# Variants of a nanobody against quinol monooxygenase YgiN

Target, quinol monooxygenase YgiN from Algoriphagus: MKKIQFHAQFNIHPGKEDEFKDLIPQCIEQVKANETGAEQYEWYFNSTGTVCHVLETYTNSKALLAHVANMNKLLEKAFSIADFEGNIYGNLSSELQEMISKLPITNYCLYQSL

Starting nanobody (VHH), numbered sequentially along the chain: QWQLVESGGGLVQAGGSLRLSCTASGFERFILFMGWYRQTAGNEREWVAWINILLNTDYADSVKGRFTISRDNAKNTVYLQMNSLKPEDTAVYYCAAAPGLKGDYPNAEYWGQGTPVTVSS

Computed backbone of the complex, before any changes:
């Protein structure tokens, strides 16, 4: 199965920046503790700390589905204090396609590479 | 415009089962939580169950083990399977949607029109 890459963008609600940052070490601890298929999990801020990007790589669709199940409560909180959108790269399983079908996530499939 | 449309209510004997459904349409962004409340005459609406967009569930203690909430993302529909019904479950059941949290709880901002459930002895 091909790897899945994900780019998440969170536009943090005004006044929620510290609360959002407090989630990040919890997310990282949960991935370290419970996931074997996460290969990249990197959190970035713009200069004002108001927009957060997350760059993620998973070994396959099943690994990303496991990540979502593992992160569920933390993602609930993130979605409540920030506006989310995302881009997902790869050929998704039908289960993963169904899960994201109502989220603001755009899928792109590989055309060509090095 | 948004809609929440419930169905599946009715009359059932104690010990019986019903399945409620609620279909959401016309919302501008994804709905973080969908769920169910119920109301008896003269009382405030009582929370029953929530399911979030990532399929995690939570239940009121009075229905745990008897009711199951589920979600079909392709149909944008949430279901409440109600088993082992008791006369105390008699109420109007309302579908609810929450775009976010108020404190630690879903903030129910959108409501269906309700579907009555009667459980007879």
């Amino acid at each position: 199965m091909k790897k899945i890459q994900f780019h998440a963008q969170f536009n943090i609600h005004p006044g929620k920046e510290d609360e959002f940052k407090d989630l990040i070490p919890q997310c990282i601890e949960q991935v370290k503790a419970n996931e074997t298929g996460a290969e990249q999990y990197e959190w970035y801020f713009n200069s004002t700390g108001t927009v957060c990007h997350v760059l993620e790589t998973y070994t396959n669709s099943k690994a990303l589905l496991a990540h979502v199940a593992n992160m569920n409560k933390l993602l609930e909180k993130a979605f409540s204090i920030a506006d989310f959108e995302g881009n997902i790269y790869g050929n998704l399983s039908s289960e993963l396609q169904e899960m994201i079908s109502k989220l603001p996530i755009t899928n792109y499939c590989l055309y060509q590479s090095l | 415009q948004w809609q929440l449309v419930e169905s599946g209510g009715g009359l059932v004997q104690a010990g019986g089962s019903l399945r409620l459904s609620c279909t959401a349409s016309g919302f501008e962004r994804f709905i973080l939580f969908m769920g169910w409340y119920r109301q008896t005459a003269g009382n405030e609406r009582e929370w029953v169950a929530w399911i979030n967009i990532l399929l995690n569930t939570d239940y009121a203690d009075s229905v745990k083990g008897r009711f199951t909430i589920s979600r079909d993302n392709a149909k944008n529909t949430v279901y409440l399977q109600m088993n082992s019904l008791k006369p105390e479950d008699t109420a109007v059941y309302y579908c609810a949607a929450a775009p976010g949290l108020k404190g630690d709880y879903p903030n129910a901002e959108y409501w269906g029109q309700g579907t009555p459930v009667t459980v007879s002895s």

All structures here are computed, and every binding outcome is a prediction drawn from the modelled interface rather than a measurement.

## 1. Positions 54 and 101

With L to T at position 54 and L to H at position 101, the binder's predicted hold on the target loosens sharply. In the starting design, L54 in CDR2 lies against target V68, N72, L75 and F79 and makes a backbone hydrogen bond to N72. L101 in CDR3 rests on target K77 and S80. The variant has no reliable bound pose. Both edits replace leucine with a more polar residue, so lost hydrophobic packing is a plausible cause, though their effects cannot be separated.

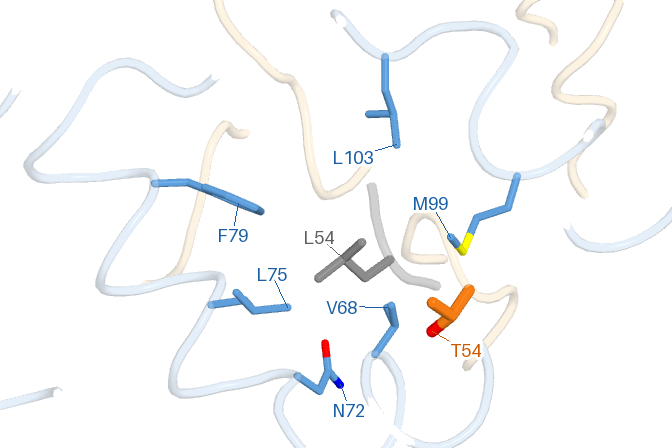
L to T at position 54, with the old side chain gray, the new one orange, and target V68, N72, L75, F79, M99 and L103 blue. The close-ups each come from a single predicted structure, whose polar contacts are dashed; the text follows the consensus of the predictions, so the two can differ.

## 2. Position 53

The variant with I to E at position 53 is expected to bind far less tightly than the starting design, still the best design so far. I53 in CDR2 sits against target F79 and L103, whereas the glutamate variant cannot be placed with confidence. Burying a carboxylate against these nonpolar side chains would strip away its water without supplying a polar partner, which probably accounts for the loss.

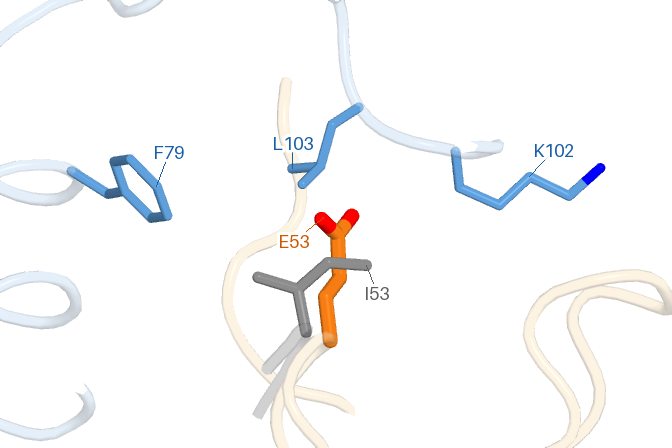
I to E at position 53, overlaid on the earlier design's pose beside target F79, K102 and L103.

## 3. Positions 30 and 101

Combining F to V at position 30 with L to N at position 101 appears to impair modelled binding severely. F30 in CDR1 spans target F79, L103 and P104, while binder L101 covers target K77 and S80. No dependable complex emerges for the variant. Valine has less reach than phenylalanine and asparagine is more polar than leucine, so either edit could cost packing. The starting design is retained.

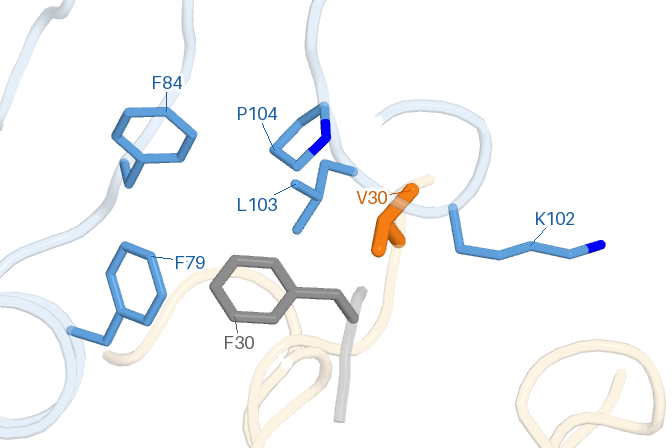
F to V at position 30, with target F79, F84, K102, L103 and P104.

## 4. Positions 99 and 100

The pairing of P to Q at position 99 and G to R at position 100 is a predicted winner for binding, by a wide margin. In CDR3, P99 has no stable target contact and G100 only grazes target S80. Afterwards, Q99 and R100 each just brush S80, and binder framework residue N73 gains packing against target K102.

These small changes do not readily explain so large a gain. Proline restricts the backbone and glycine frees it, so replacing them may alter the loop's preferred shape. Neither edit can be credited alone, and both are carried forward.

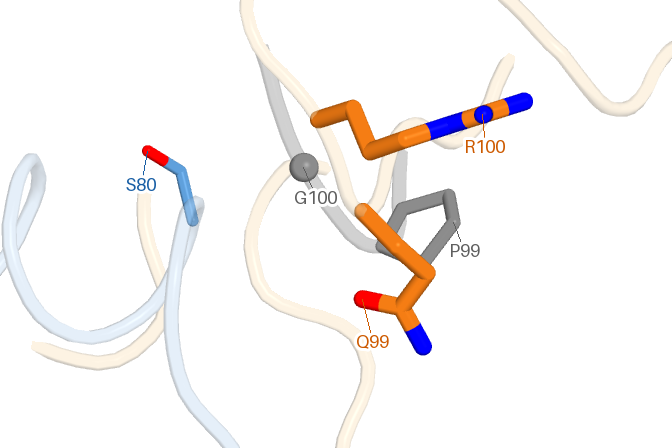
P to Q at position 99 and G to R at position 100, with target S80.

## 5. Position 29

With R to Y at position 29, the binder's computed hold on the target tightens. R29 in CDR1 forms a salt bridge with target D83, whereas Y29 hydrogen-bonds to the backbone of target F84. Tyrosine presents a hydroxyl on a rigid ring, which may suit this strand of the target, but the contacts alone do not show why it outperforms arginine. Y29 joins the best design so far.

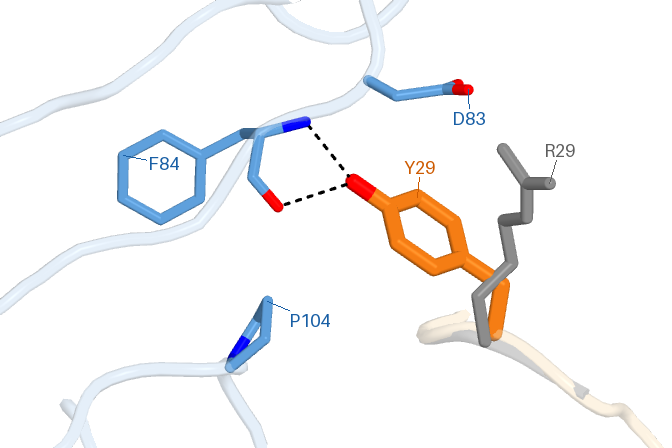
R to Y at position 29, with target D83, F84 and P104.

## 6. Position 54

The variant with L to F at position 54 is predicted to bind about as well as the best design so far. F54 keeps leucine's packing against target V68, L75 and F79 and extends to M99 and L103. However, the packing and backbone hydrogen bond with target N72 disappear, and binder I53 loses target F79. The larger ring's gains and losses seem to cancel, and L54 stays.

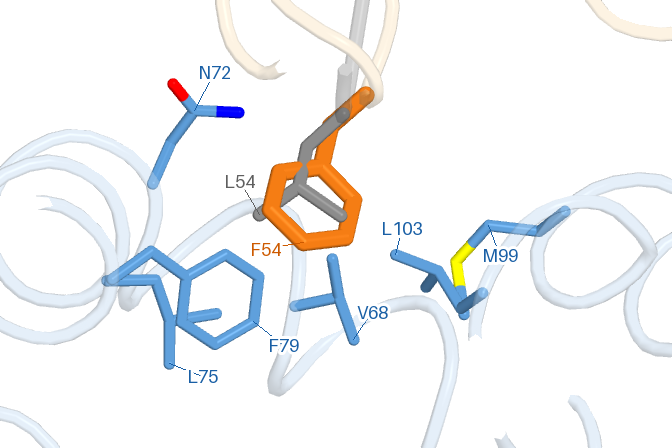
L to F at position 54, with target V68, N72, L75, F79, M99 and L103.

## 7. Positions 29 and 53

Together, Y to L at position 29 and I to L at position 53 appear to weaken predicted binding greatly. L29 has no hydroxyl to bond with the target F84 backbone and only skims target D83. L53 keeps isoleucine's contact with target L103 but loses F79.

Elsewhere, binder F30 parts from target L103, and binder L54 loses its backbone hydrogen bond to target N72. New packing of binder N52 on target E76 and a hydrogen bond from binder N56 to target N72 apparently fail to compensate. Neither edit is kept.

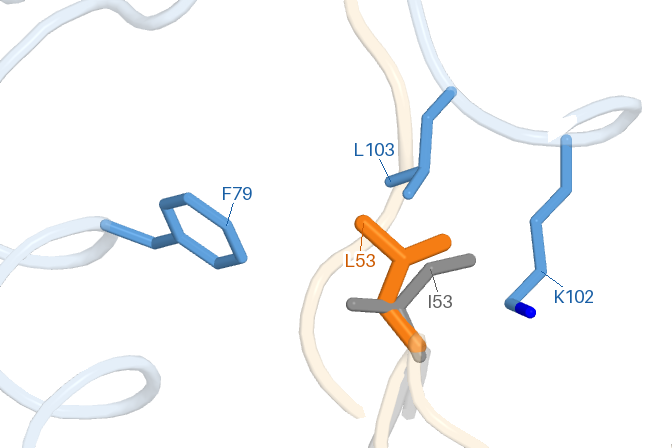
I to L at position 53, with target F79, K102 and L103.

## 8. Positions 52 and 53

The combination of N to G at position 52 and I to L at position 53 counts as a heavy loss for predicted binding. N52 in CDR2 hydrogen-bonds to target N72 and E76, and binder I53 contacts target F79 and L103. The variant's placement is uncertain. Glycine removes the bonding amide, but L53 also appears in the preceding variant, so either edit may contribute. Both are set aside.

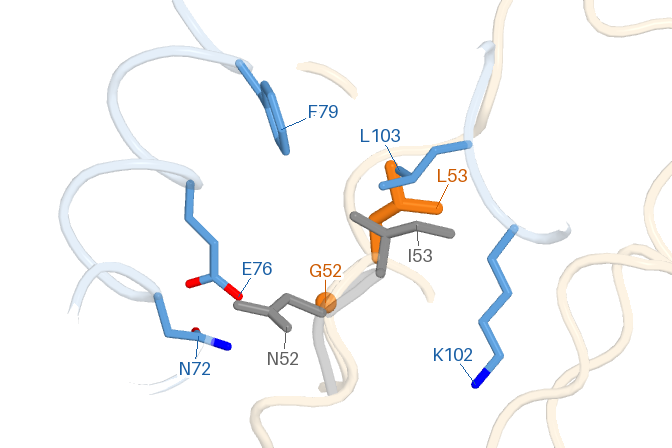
N to G at position 52 and I to L at position 53, with target N72, E76, F79, K102 and L103.

## 9. Position 52

With N to Y at position 52, the modelled grip on the target loosens drastically. The hydrogen bonds from binder N52 to target N72 and E76 give way to a complex too uncertain to interpret. Tyrosine can also form hydrogen bonds, but its hydroxyl lies much farther from the backbone, and its ring probably fits poorly against the target helix. N52 is retained.

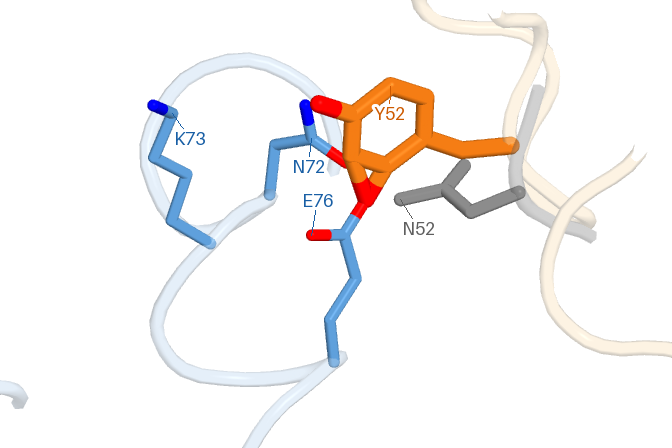
N to Y at position 52, with target N72, K73 and E76.

## 10. Positions 56 and 107

The variant with N to R at position 56 and N to R at position 107 is expected to bind more tightly than the best design so far. N56 in CDR2 contacts only target N72. R56 keeps that contact, lies along target K73 and forms a salt bridge with target E76, as suits a long side chain with a positive tip. Position 107 in CDR3 makes no lasting target contact before or after. R56 is therefore the likelier contributor, although it is not tested alone. Both edits are carried forward.

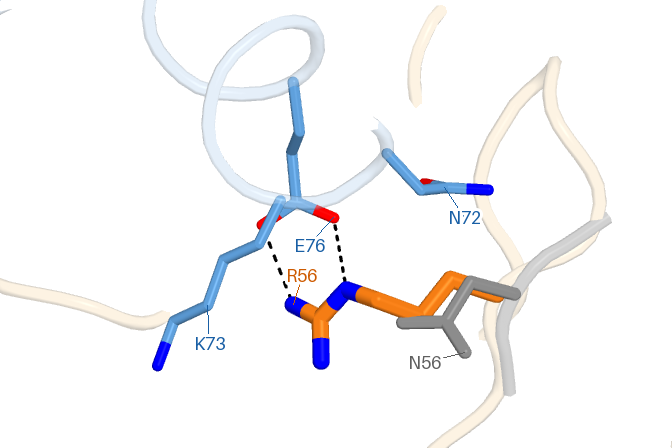
N to R at position 56, with target N72, K73 and E76.

## 11. Positions 52 and 100

Pairing N to T at position 52 with R to K at position 100 appears to impair computed binding severely. T52 packs against and hydrogen-bonds to target E76 but lacks asparagine's bond to target N72. Binder K100, like R100, only grazes target S80.

Binder F33 also loses target E76, and binder L54 loses target F79 and its backbone bond to target N72, while binder D104 gains a salt bridge with target K77. The shorter, branched threonine may unsettle CDR2, though an effect of K100 cannot be excluded. Neither edit is kept.

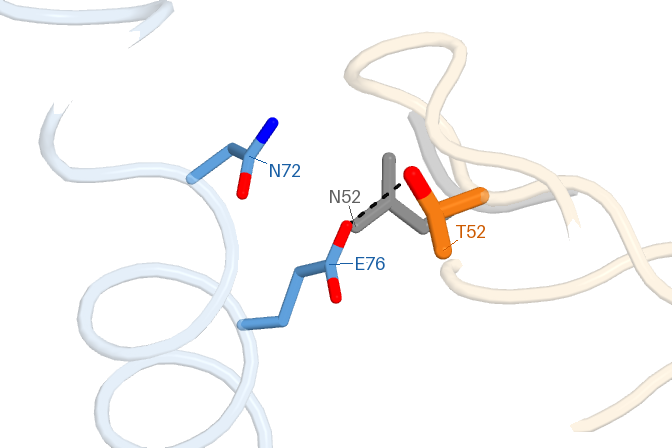
N to T at position 52, with target N72 and E76.

## 12. Positions 32 and 54

Taken together, L to V at position 32 and L to A at position 54 are a major setback for predicted binding. In the best design so far, L32 in CDR1 touches target F79 and S80, and binder L54 nestles among target V68, N72, L75 and F79. The variant yields no trustworthy pose. Both side chains shrink, which plausibly leaves the surface around target F79 poorly covered. Both leucines stay.

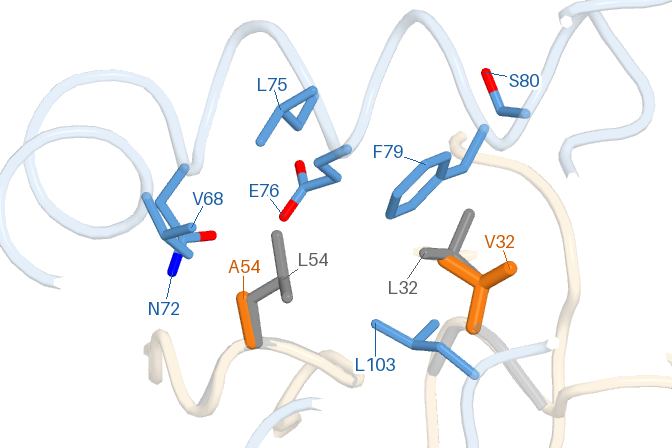
L to V at position 32 and L to A at position 54, overlaid on the earlier design's pose with target V68, N72, L75, E76, F79, S80 and L103.

## 13. Positions 54 and 101

With L to F at position 54 and L to Y at position 101, the binder's predicted hold becomes much looser. F54 keeps target V68, L75 and F79 and adds L103, but gives up leucine's contacts with target N72. Binder I53 again loses target F79. Y101 retains target K77 and S80 and adds packing and a hydrogen bond with target E76.

F54 alone is roughly neutral in variant 6, which suggests a problem with Y101 or with the combination, now including R56 and R107. The contacts do not explain the size of the loss. Both edits are dropped.

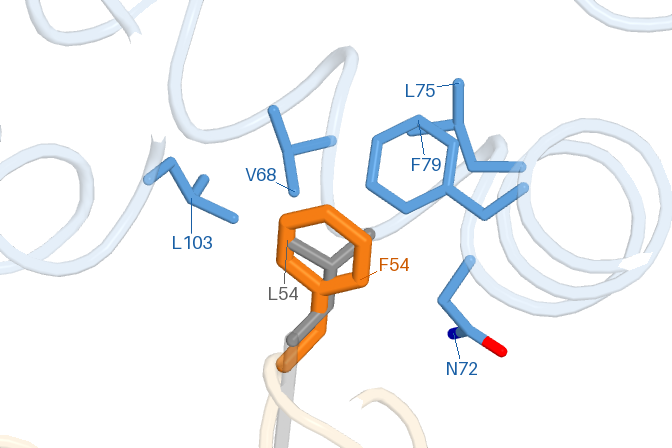
L to F at position 54, with target V68, N72, L75, F79 and L103.

## 14. Positions 55 and 101

The variant with L to Y at position 55 and L to Y at position 101 is expected to bind far more weakly than the best design so far. L55 in CDR2 makes only glancing contact with target N72, and binder L101 lies on target K77 and S80. With the tyrosines, no bound arrangement is well defined. Added bulk may hinder the fit, and the recurrence of Y101 casts suspicion on it without isolating it. Neither edit is adopted.

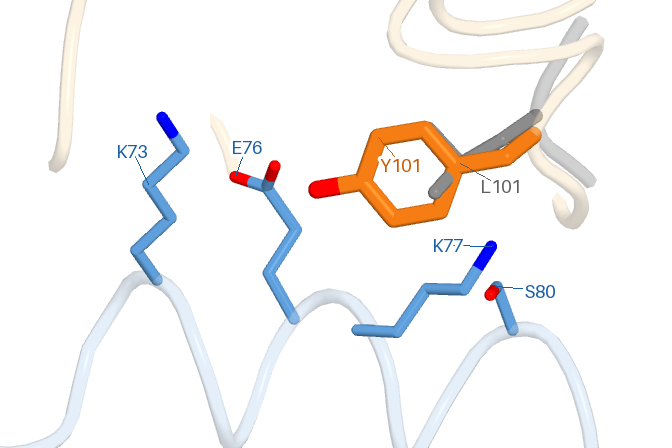
L to Y at position 101, overlaid on the earlier design's pose with target K73, E76, K77 and S80.

## 15. Positions 30 and 56

Combining F to W at position 30 with R to E at position 56 appears to reduce modelled binding greatly. Binder F30 fits against target F79, L103 and P104, while binder R56 contacts target N72 and K73 and pairs with E76. The variant cannot be positioned reliably. Glutamate would put a negative charge near target E76, and tryptophan may be too large for the phenylalanine site. Either could be responsible, and both are discarded.

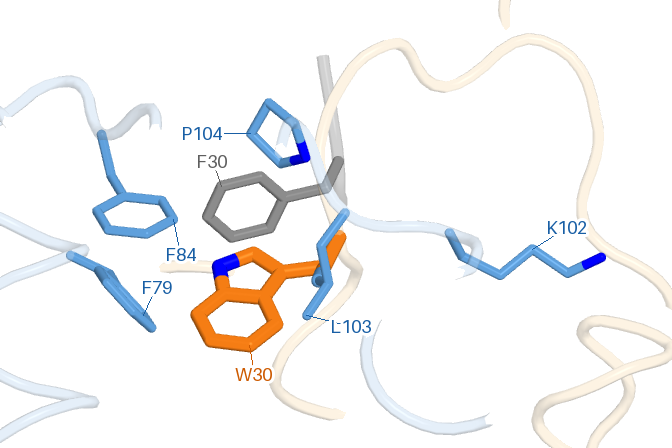
F to W at position 30, with target F79, F84, K102, L103 and P104.

## 16. Position 52

The edit N to H at position 52 loses by a wide margin in predicted binding. Binder N52 bridges target N72 and E76, whereas the histidine variant settles into no convincing pose. Histidine can both donate and accept hydrogen bonds, so the result suggests that size and geometry matter here as well as polarity. N52 remains.

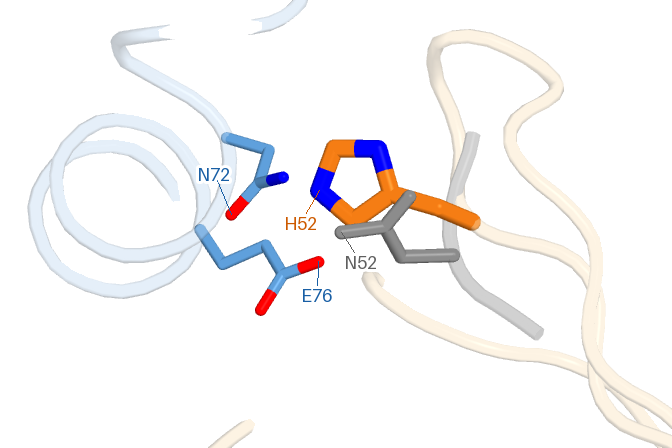
N to H at position 52, with target N72 and E76.

## 17. Position 29

With Y to K at position 29, the computed hold on the target is essentially unchanged. K29 trades tyrosine's hydrogen bond to the target F84 backbone for a salt bridge with target D83. Either interaction seems serviceable, although the contacts leave unexplained why arginine, which also pairs with D83, ranks below tyrosine. Y29 is kept.

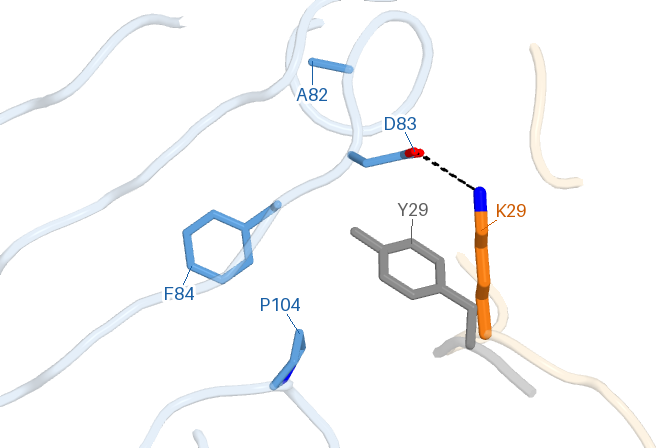
Y to K at position 29, with target A82, D83, F84 and P104.

## Final design

The best design overall is variant 10, which is predicted to bind far better than the start and has a confidently modelled interface. It carries R to Y at position 29, N to R at position 56, P to Q at position 99, G to R at position 100 and N to R at position 107.

Final sequence: QWQLVESGGGLVQAGGSLRLSCTASGFEYFILFMGWYRQTAGNEREWVAWINILLRTDYADSVKGRFTISRDNAKNTVYLQMNSLKPEDTAVYYCAAAQRLKGDYPRAEYWGQGTPVTVSS

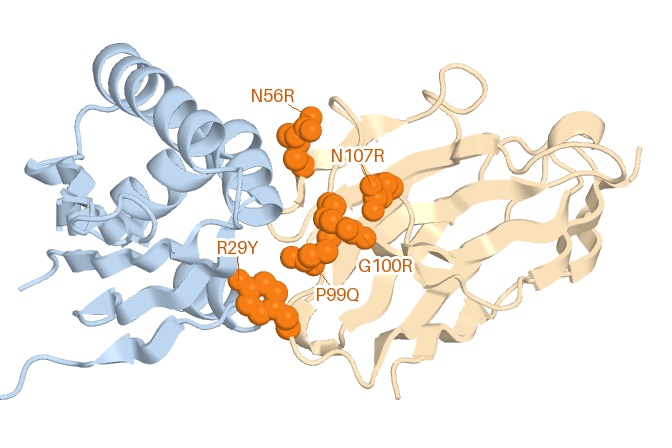
The final complex, with the target pale blue, the binder pale orange and side chains that differ from the start as orange spheres.

## What the predictions favor

The predictions favor close hydrophobic packing around target F79, supplied by binder F30, L32, I53 and L54. F30 and I53 also reach target L103, and L54 reaches target V68 and L75. Phenylalanine is tolerated at position 54 as a single edit, without benefit.

At target N72 and E76, they favor the compact amide of binder N52, with binder F33 and W50 packed against E76 and a long, positive R56 paired with it. Tyrosine or lysine serves at binder position 29, beside target D83 and F84. In CDR3, leucine at position 101 covers target K77 and S80, and Q99 with R100 is preferred to proline with glycine despite little direct contact. R107 has no demonstrated role of its own.

The clearest things to avoid in the binder are glutamate at position 53 and tyrosine or histidine at position 52. Paired edits also argue, less specifically, against shrinking positions 30, 32, 52 or 54, and against tryptophan at 30, leucine at 53, a negative charge at 56, and polar or aromatic replacements for L101.